# Reading a Helix-Led Interface: A Minibinder Against a DUF302 Domain Protein

## The target and its site

The target was a DUF302 domain-containing protein from the fungal order Mycosphaerellales; the chain shown may be only one domain of it.

Target sequence: MALEQYTTLATRSVVHRTIELPVDWLDFCTHLQDRLGRYNEKTLTAATNMLEFQAAVDDMRKAEPFSIYASYDHGHLLNLVDGRPPKAKQYVIGNSVFATTMTRHDVRAAQSLPISILIWQRREGWTTIEFEVAASMISALSQGNIEAVAAAEKIDELREEVFAKIFEDVKAGRKGGNGL

The binder was a minibinder of 72 residues, and the first parent sequence was this one.

Starting binder: MKRTFTVKFISGSSVRTRVVEVDDDGDSDLNNDAQFEAIVEYQYLNLHKEDITVIVINEDGDSFSFELPKRR

No structure or outcome below was measured: each effect came from comparing the interface scores that a structure prediction model gave before and after a change.

The modelled site on the target mixed two kinds of surface. Its helices offered nonpolar side chains, among them Met50, Leu51, Val57, Val97, Phe98 and Leu158, with charged groups between them: Asp58, Asp59, Arg104, Glu147 and Lys154. A nearby loop added Arg61, Ala63, Glu64 and Pro65.

The binder met this surface mainly with its first helix. Binder Phe36 lay against target Met50, Val97, Thr100, Thr101 and Arg104, while binder Asp33 and Glu37 formed salt bridges with Arg104. Further along, binder Tyr42 hydrogen-bonded to Asp58, Gln43 to Arg61 and Asn95, and Tyr44 touched Leu158. The loop after the helix placed binder Asn46 by Arg61 and Ala63, and the fourth strand set Phe66 on Leu51 and Leu68 on Gln54. At the edge, binder Lys2 paired with Glu147, although binder Asp23 brought a like charge close to the same residue.

## The start of the helix, facing Arg104 and Met50

The first variant carried Asp33 to Gly, near the start of the binder's helix. Binding of this binder to the target, given that mutation, was predicted to stay about level, and the parent sequence was kept. The aspartate had formed a salt bridge with target Arg104, and glycine, with no side chain, made no lasting contact. Elsewhere, binder His48 gained contacts with Arg61 and the backbone of Lys62, while Phe36 lost Val97. Binder Glu37 still paired with Arg104, which may be why the lost charge cost so little.

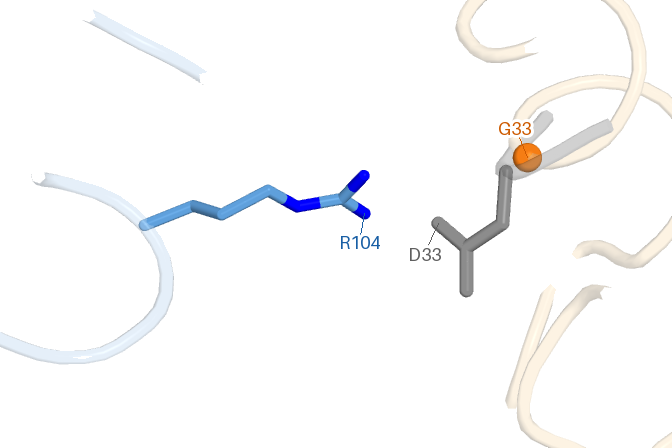
Asp33 to Gly in close-up, with the old side chain in gray, the new one in orange and target Arg104 in blue. Dashes in these pictures mark polar contacts in a single prediction; the discussion ignores those that don't recur across predictions.

The next variant carried Phe36 to Val, one helical turn into the interface. With this mutation, the binder was predicted to bind the target less avidly, and the parent sequence stood. Phe36 had spread over Met50, Val97, Thr100, Thr101 and Arg104. The model gave no reliable placement for the variant, so its contacts cannot be read. Valine is nonpolar too, but smaller and without a ring, so it probably covered less of that surface.

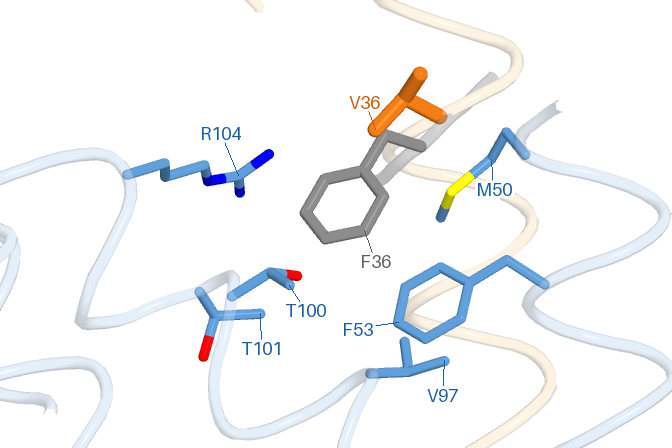
Phe36 to Val in close-up, with target Met50, Phe53, Val97, Thr100, Thr101 and Arg104.

Position 36 changed again in a variant that paired Phe36 to Leu with Leu68 to Met, on the fourth strand. I'd call the pair a predicted loser for binding the target, and it was not carried forward. Leu36 kept Met50 and Arg104 but let go of Val97, Thr100 and Thr101. Met68 still rested on Gln54, as Leu68 had. Around them, binder Glu37 lost its salt bridge with Arg104, and both Ile39 and Gln43 lost Val97. A few new contacts appeared, such as Val40 on Phe98, without making up the difference. The smaller side chain at 36 is a likely contributor, but the pair was never separated.

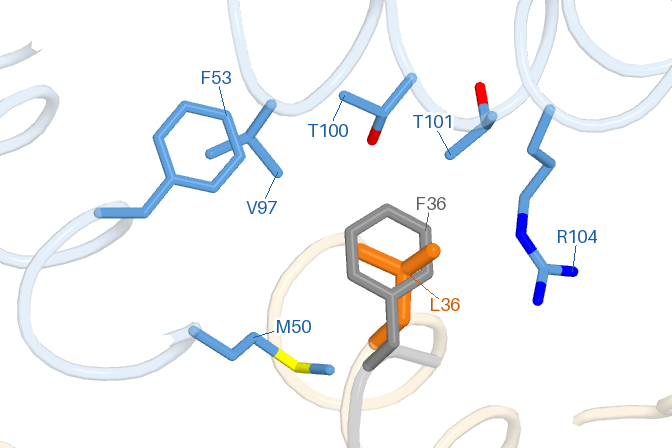
Phe36 to Leu in close-up, with target Met50, Phe53, Val97, Thr100, Thr101 and Arg104.

The following variant joined Phe36 to Glu with Arg71 to Glu, in the loop near the binder's C-terminus. Binding of this binder to the target, given both mutations, was predicted to drop sharply, so the parent sequence was retained. Arg71 had lain against target Asp58 and Arg61 and hydrogen-bonded to the backbone of Lys62. No trustworthy pose came back for the variant. One mutation put a charge where a ring had met mostly uncharged side chains, and the other put a negative charge near Asp58. Either could have hurt, and the result does not say which did.

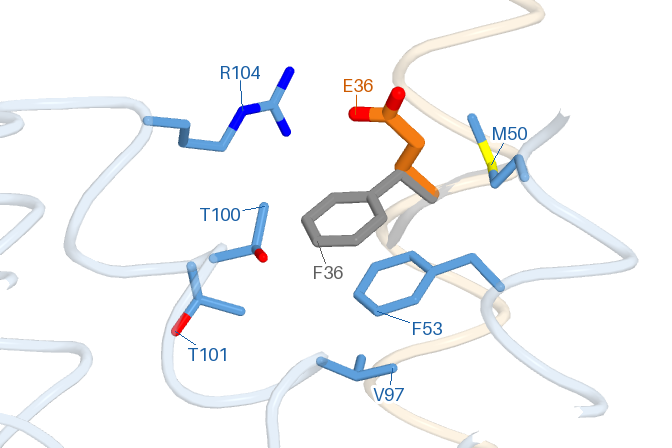
Phe36 to Glu in close-up, laid onto the earlier design's pose, with target Met50, Phe53, Val97, Thr100, Thr101 and Arg104.

## The far end of the helix, facing Phe98 and Leu158

Attention then moved to the helix's other end, with Tyr44 to Glu. With this mutation, the binder was predicted to bind the target about as before, and the parent sequence did not change. Tyr44 had touched only Leu158. Glu44 contacted Phe98, Lys154 and Leu158 and formed a salt bridge with Lys154. That looks like a gain on paper, but a charged group is a poor partner for Phe98 and Leu158, which may have offset the new bridge.

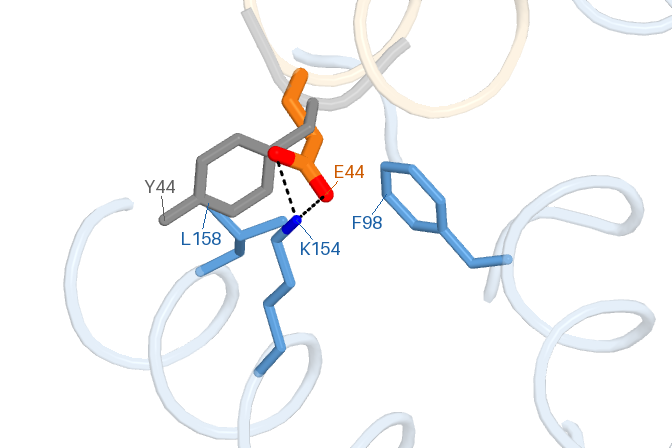
Tyr44 to Glu in close-up, with target Phe98, Lys154 and Leu158.

The same position was then changed from Tyr44 to Ile. I'd call this mutation a predicted winner for binding the target, and it became part of the parent sequence. Ile44 kept Leu158 and added Phe98. Both are nonpolar, so a compact nonpolar side chain probably suited them better than tyrosine, with its polar hydroxyl.

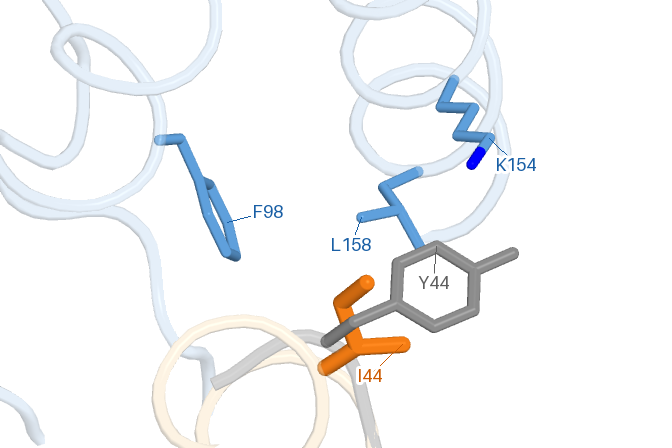
Tyr44 to Ile in close-up, with target Phe98, Lys154 and Leu158.

## The middle of the helix, over the nonpolar patch

The next variant changed two helix positions at once, Gln35 to Met and Gln43 to Phe. Binding of this binder to the target, given the pair, was predicted to rise by a large margin, and both mutations were carried forward. Gln35 had lain on Met50; Met35 reached Leu51 as well. Gln43 had hydrogen-bonded to Arg61 and Asn95 while touching Val97 and Phe98. Phe43 gave up those hydrogen bonds and packed against Gln54, Val57, Asp58, Pro65, Val97 and Phe98. Swapping polar side chains for nonpolar ones over a largely nonpolar patch probably explains the gain, though the two shares are unknown.

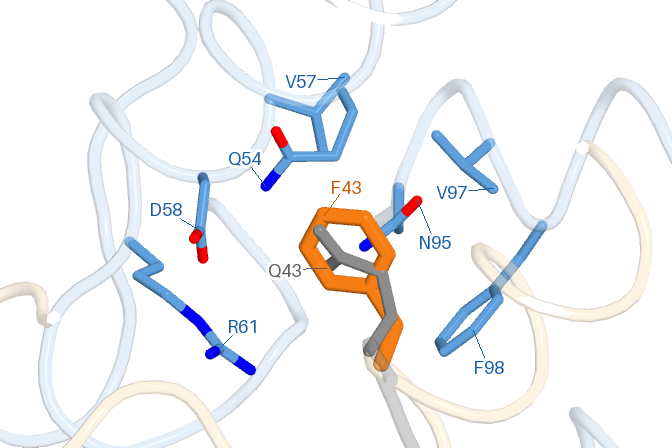
Gln43 to Phe in close-up, with target Gln54, Val57, Asp58, Arg61, Asn95, Val97 and Phe98.

A variant with Phe43 to Pro and Ile44 to Val followed. With these mutations, the binder was predicted to bind the target far less avidly, and the parent sequence stayed as it was. Its pose was too uncertain to show what replaced the contacts of Phe43 and Ile44. Proline tends to break a helix, and this one carries most of the interface, so it is the likelier culprit. The pair alone cannot prove that.

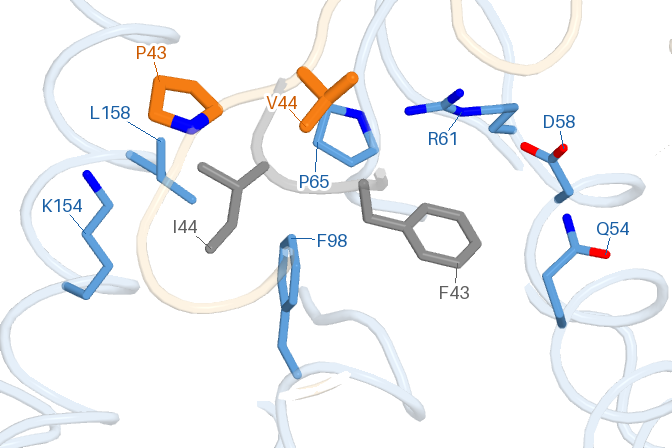
Phe43 to Pro and Ile44 to Val in close-up, laid onto the earlier design's pose, with target Gln54, Asp58, Arg61, Pro65, Phe98, Lys154 and Leu158.

## The loop by Arg61, and its neighbours

In the loop after the helix, one variant combined Asn46 to Leu with His48 to Gln. I'd call the pair a strong predicted loser for binding the target, and it was set aside. In the parent sequence, Asn46 hydrogen-bonded to Arg61 and to the backbone of Ala63, while His48 contacted Arg61 and the backbone of Lys62. The variant's own contacts could not be modelled with confidence. Leucine's side chain cannot form hydrogen bonds, which may account for part of the loss.

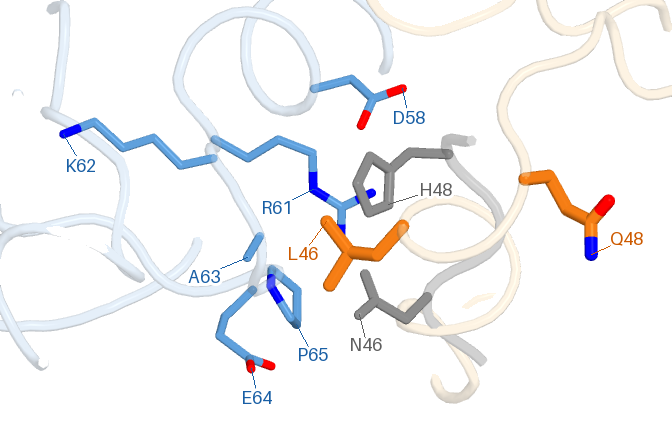
Asn46 to Leu and His48 to Gln in close-up, laid onto the earlier design's pose, with target Asp58, Arg61, Lys62, Ala63, Glu64 and Pro65.

Back on the helix, Met35 to Val was tried with Tyr42 to Glu. Binding of this binder to the target, given both, was predicted to drop steeply, and neither was kept. Met35 had covered Met50 and Leu51, and Tyr42 had both hydrogen-bonded to and packed against Asp58. Again no dependable pose emerged. Glutamate would have set a negative charge near the negative Asp58, a plausible source of trouble, but the shorter side chain at 35 may also have contributed.

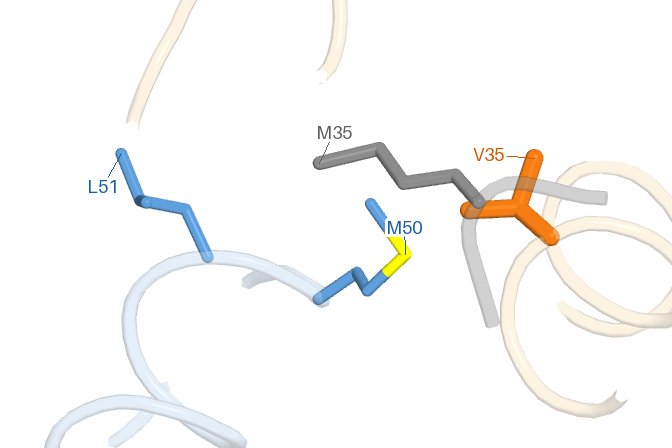
Met35 to Val in close-up, with target Met50 and Leu51.

Asn46 was changed once more, this time to Ser, together with Phe66 to His on the fourth strand. With these mutations, the binder was predicted to bind the target much less avidly, and the parent sequence was unaltered. Phe66 had rested on Leu51. The interface was not placed reliably, so the new contacts are unknown. Histidine is more polar than phenylalanine and probably a weaker match for Leu51, yet serine's shorter reach at 46 could matter as much.

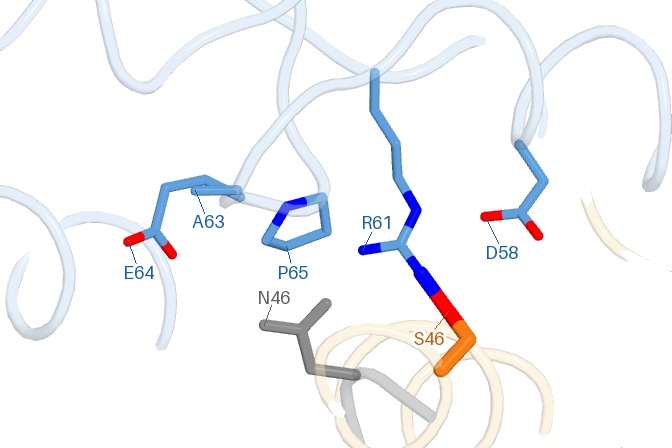
Asn46 to Ser in close-up, with target Asp58, Arg61, Ala63, Glu64 and Pro65.

The neighbouring loop position was then tested by itself, with His48 to Phe. I'd call this mutation neutral, by prediction, for binding the target, and the parent sequence remained in place. Phe48 lost the hydrogen bonds to Arg61 and the Lys62 backbone, but still lay on Arg61 and added Ala63. The added packing may have roughly paid for the lost polar contacts.

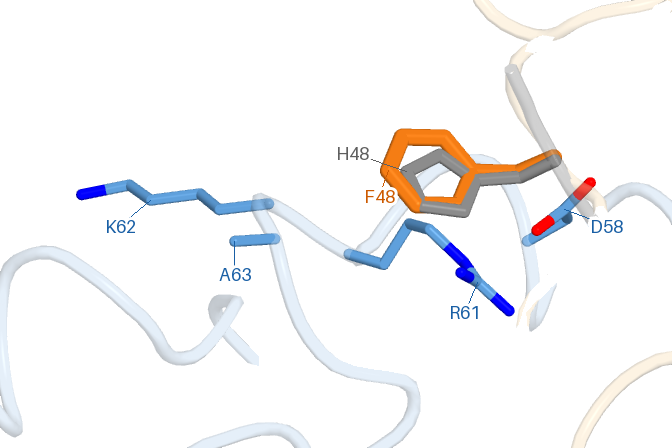
His48 to Phe in close-up, with target Asp58, Arg61, Lys62 and Ala63.

## Arg104 again, and the central patch

Next came Asp33 to Ser. Binding of this binder to the target, given this mutation, was predicted to stay roughly level, and the parent sequence was kept. The salt bridge with Arg104 gave way to a marginal contact, while binder Asn32 settled on Met50. As with glycine, losing the charge at 33 changed little, perhaps because Glu37 also faced Arg104.

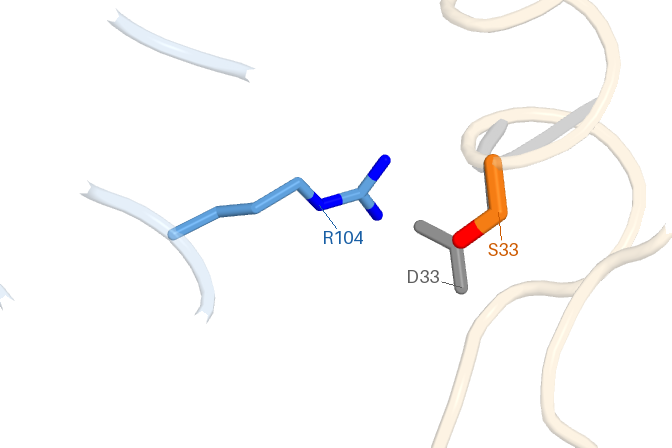
Asp33 to Ser in close-up, with target Arg104.

A larger rearrangement paired Ile39 to Trp with Phe43 to Val. With these mutations, the binder was predicted to bind the target far less avidly, and it was not adopted. Trp39 kept Met50 and Gln54 and added Leu51, but Val43 held only Phe98 of all that Phe43 had touched. Binder Phe66 lost Leu51, Leu68 lost Gln54, and His48 lost its hydrogen bond to Arg61. A new salt bridge between binder Glu41 and Lys154 did not compensate. Lost coverage at 43 probably mattered, though a bulky tryptophan crowding its neighbours cannot be excluded.

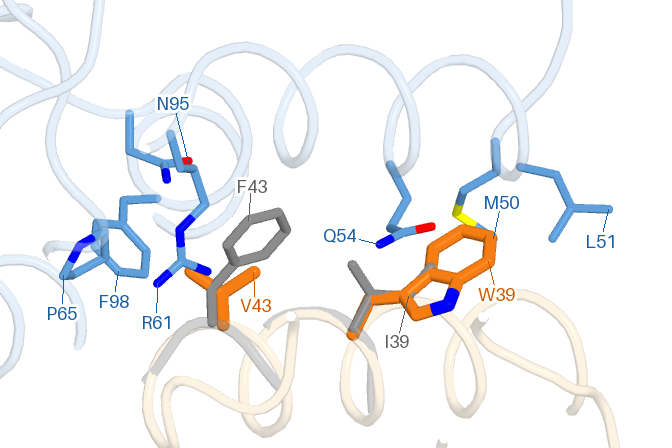
Ile39 to Trp and Phe43 to Val in close-up, with target Met50, Leu51, Gln54, Arg61, Pro65, Asn95 and Phe98.

## The loop and the fourth strand together

One variant then joined His48 to Lys, in the loop, with Leu68 to Ile, on the fourth strand. I'd call the pair a predicted winner for binding the target, and both entered the parent sequence. Lys48 kept no lasting contact with the target, and Ile68 sat on Gln54 just as Leu68 had. The visible gains lay elsewhere: Tyr42 hydrogen-bonded to Arg61, and Asn46 packed on Glu64 and Pro65, while Arg71 lost Asp58. The contacts at the two changed positions do not explain the improvement.

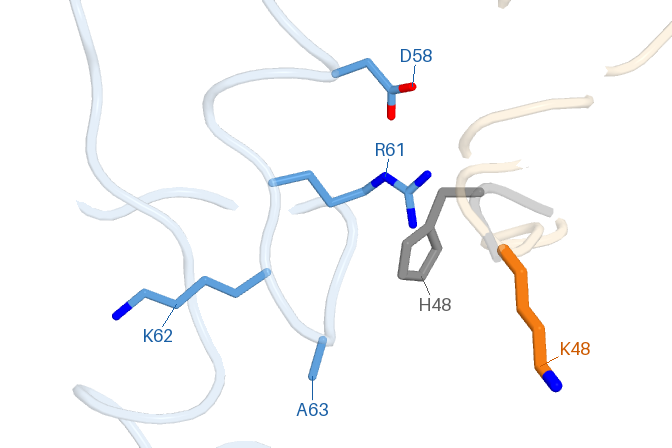
His48 to Lys in close-up, with target Asp58, Arg61, Lys62 and Ala63.

## The helix start and centre once more

Asn32 to Gln was a small change at the helix start. Binding of this binder to the target, given this mutation, was predicted to stay much the same, and the parent sequence was retained. Asn32 had only grazed Met50, and the longer glutamine packed on it properly. A polar side chain against methionine probably offers little, even when it reaches.

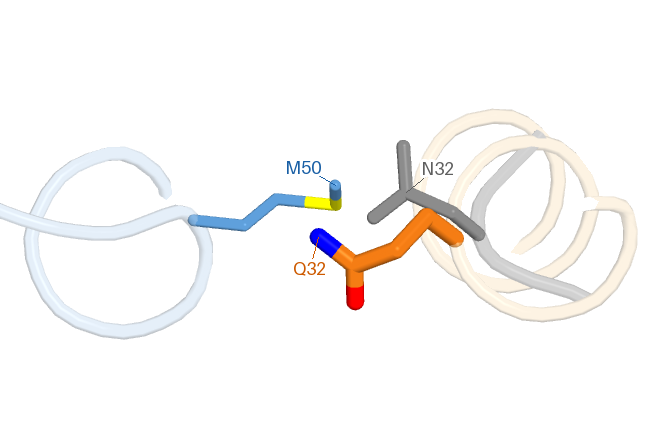
Asn32 to Gln in close-up, with target Met50.

The last variant combined Phe36 to Tyr with Phe43 to Thr. With these mutations, the binder was predicted to bind the target less avidly, and the parent sequence stood. Tyr36 gained hydrogen bonds to Thr100 and to the backbone of Thr101, but lost its packing on Val97. Thr43 kept only Val97 and Phe98. At the edges, the salt bridges from Lys2 to Glu147 and from Asp33 to Arg104 disappeared. Threonine's small size probably cost coverage at 43; whether Tyr36 helped or hurt cannot be told.

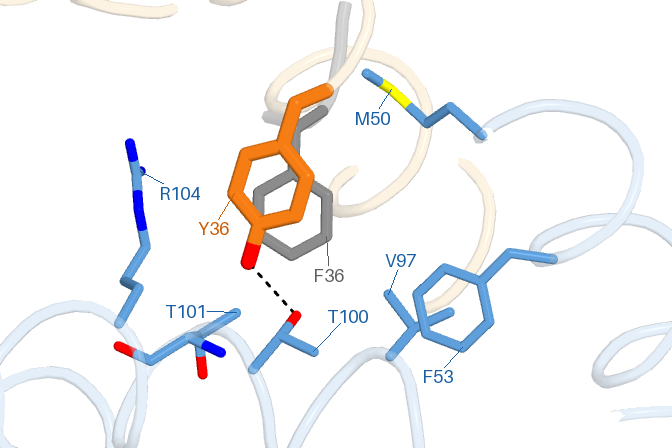
Phe36 to Tyr in close-up, with target Met50, Phe53, Val97, Thr100, Thr101 and Arg104.

The best design overall was therefore the parent sequence that included Lys48 and Ile68. It differed from the start by Gln35 to Met, Gln43 to Phe, Tyr44 to Ile, His48 to Lys and Leu68 to Ile, and was predicted to bind far better than the start.

Final binder: MKRTFTVKFISGSSVRTRVVEVDDDGDSDLNNDAMFEAIVEYFILNLKKEDITVIVINEDGDSFSFEIPKRR

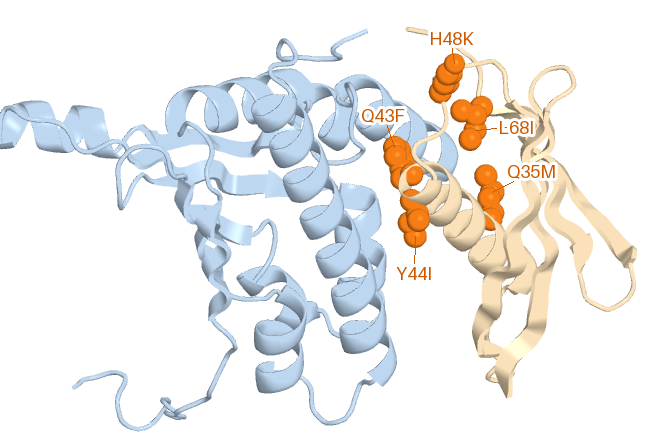
The whole final complex, with the target in pale blue, the binder in pale orange and the side chains that differ from the start as orange spheres.

## What this target wants from a binder

The predictions favored a helix that laid a nonpolar face across Met50, Leu51, Val97, Phe98 and Leu158. Position 36 wanted phenylalanine: valine alone was worse, and leucine, glutamate and tyrosine each appeared in pairs that lost. Phenylalanine at 43 arrived with methionine at 35 in the largest gain, and proline, valine and threonine at 43 all came in losing pairs. At 44, isoleucine beat tyrosine, while glutamate brought no clear benefit despite its salt bridge.

Around that core, the predictions favored keeping Tyr42 beside Asp58, Asn46 beside Arg61 and Ala63, and Phe66 on Leu51. Their replacements were tested only in losing pairs, so the case for each is suggestive. Positions 32 and 33 were tolerant, and the salt bridge from Asp33 seemed dispensable. Position 48 accepted phenylalanine, and lysine there came with isoleucine at 68 in a pair that helped for reasons the contacts leave open.

The changes to avoid, on these predictions, are small or charged side chains at 36, a loss of bulk or a proline at 43, and, more tentatively, a negative charge at 42 near Asp58. A new hydrogen bond or salt bridge was not a dependable sign of improvement; broad nonpolar coverage by the helix was the better guide.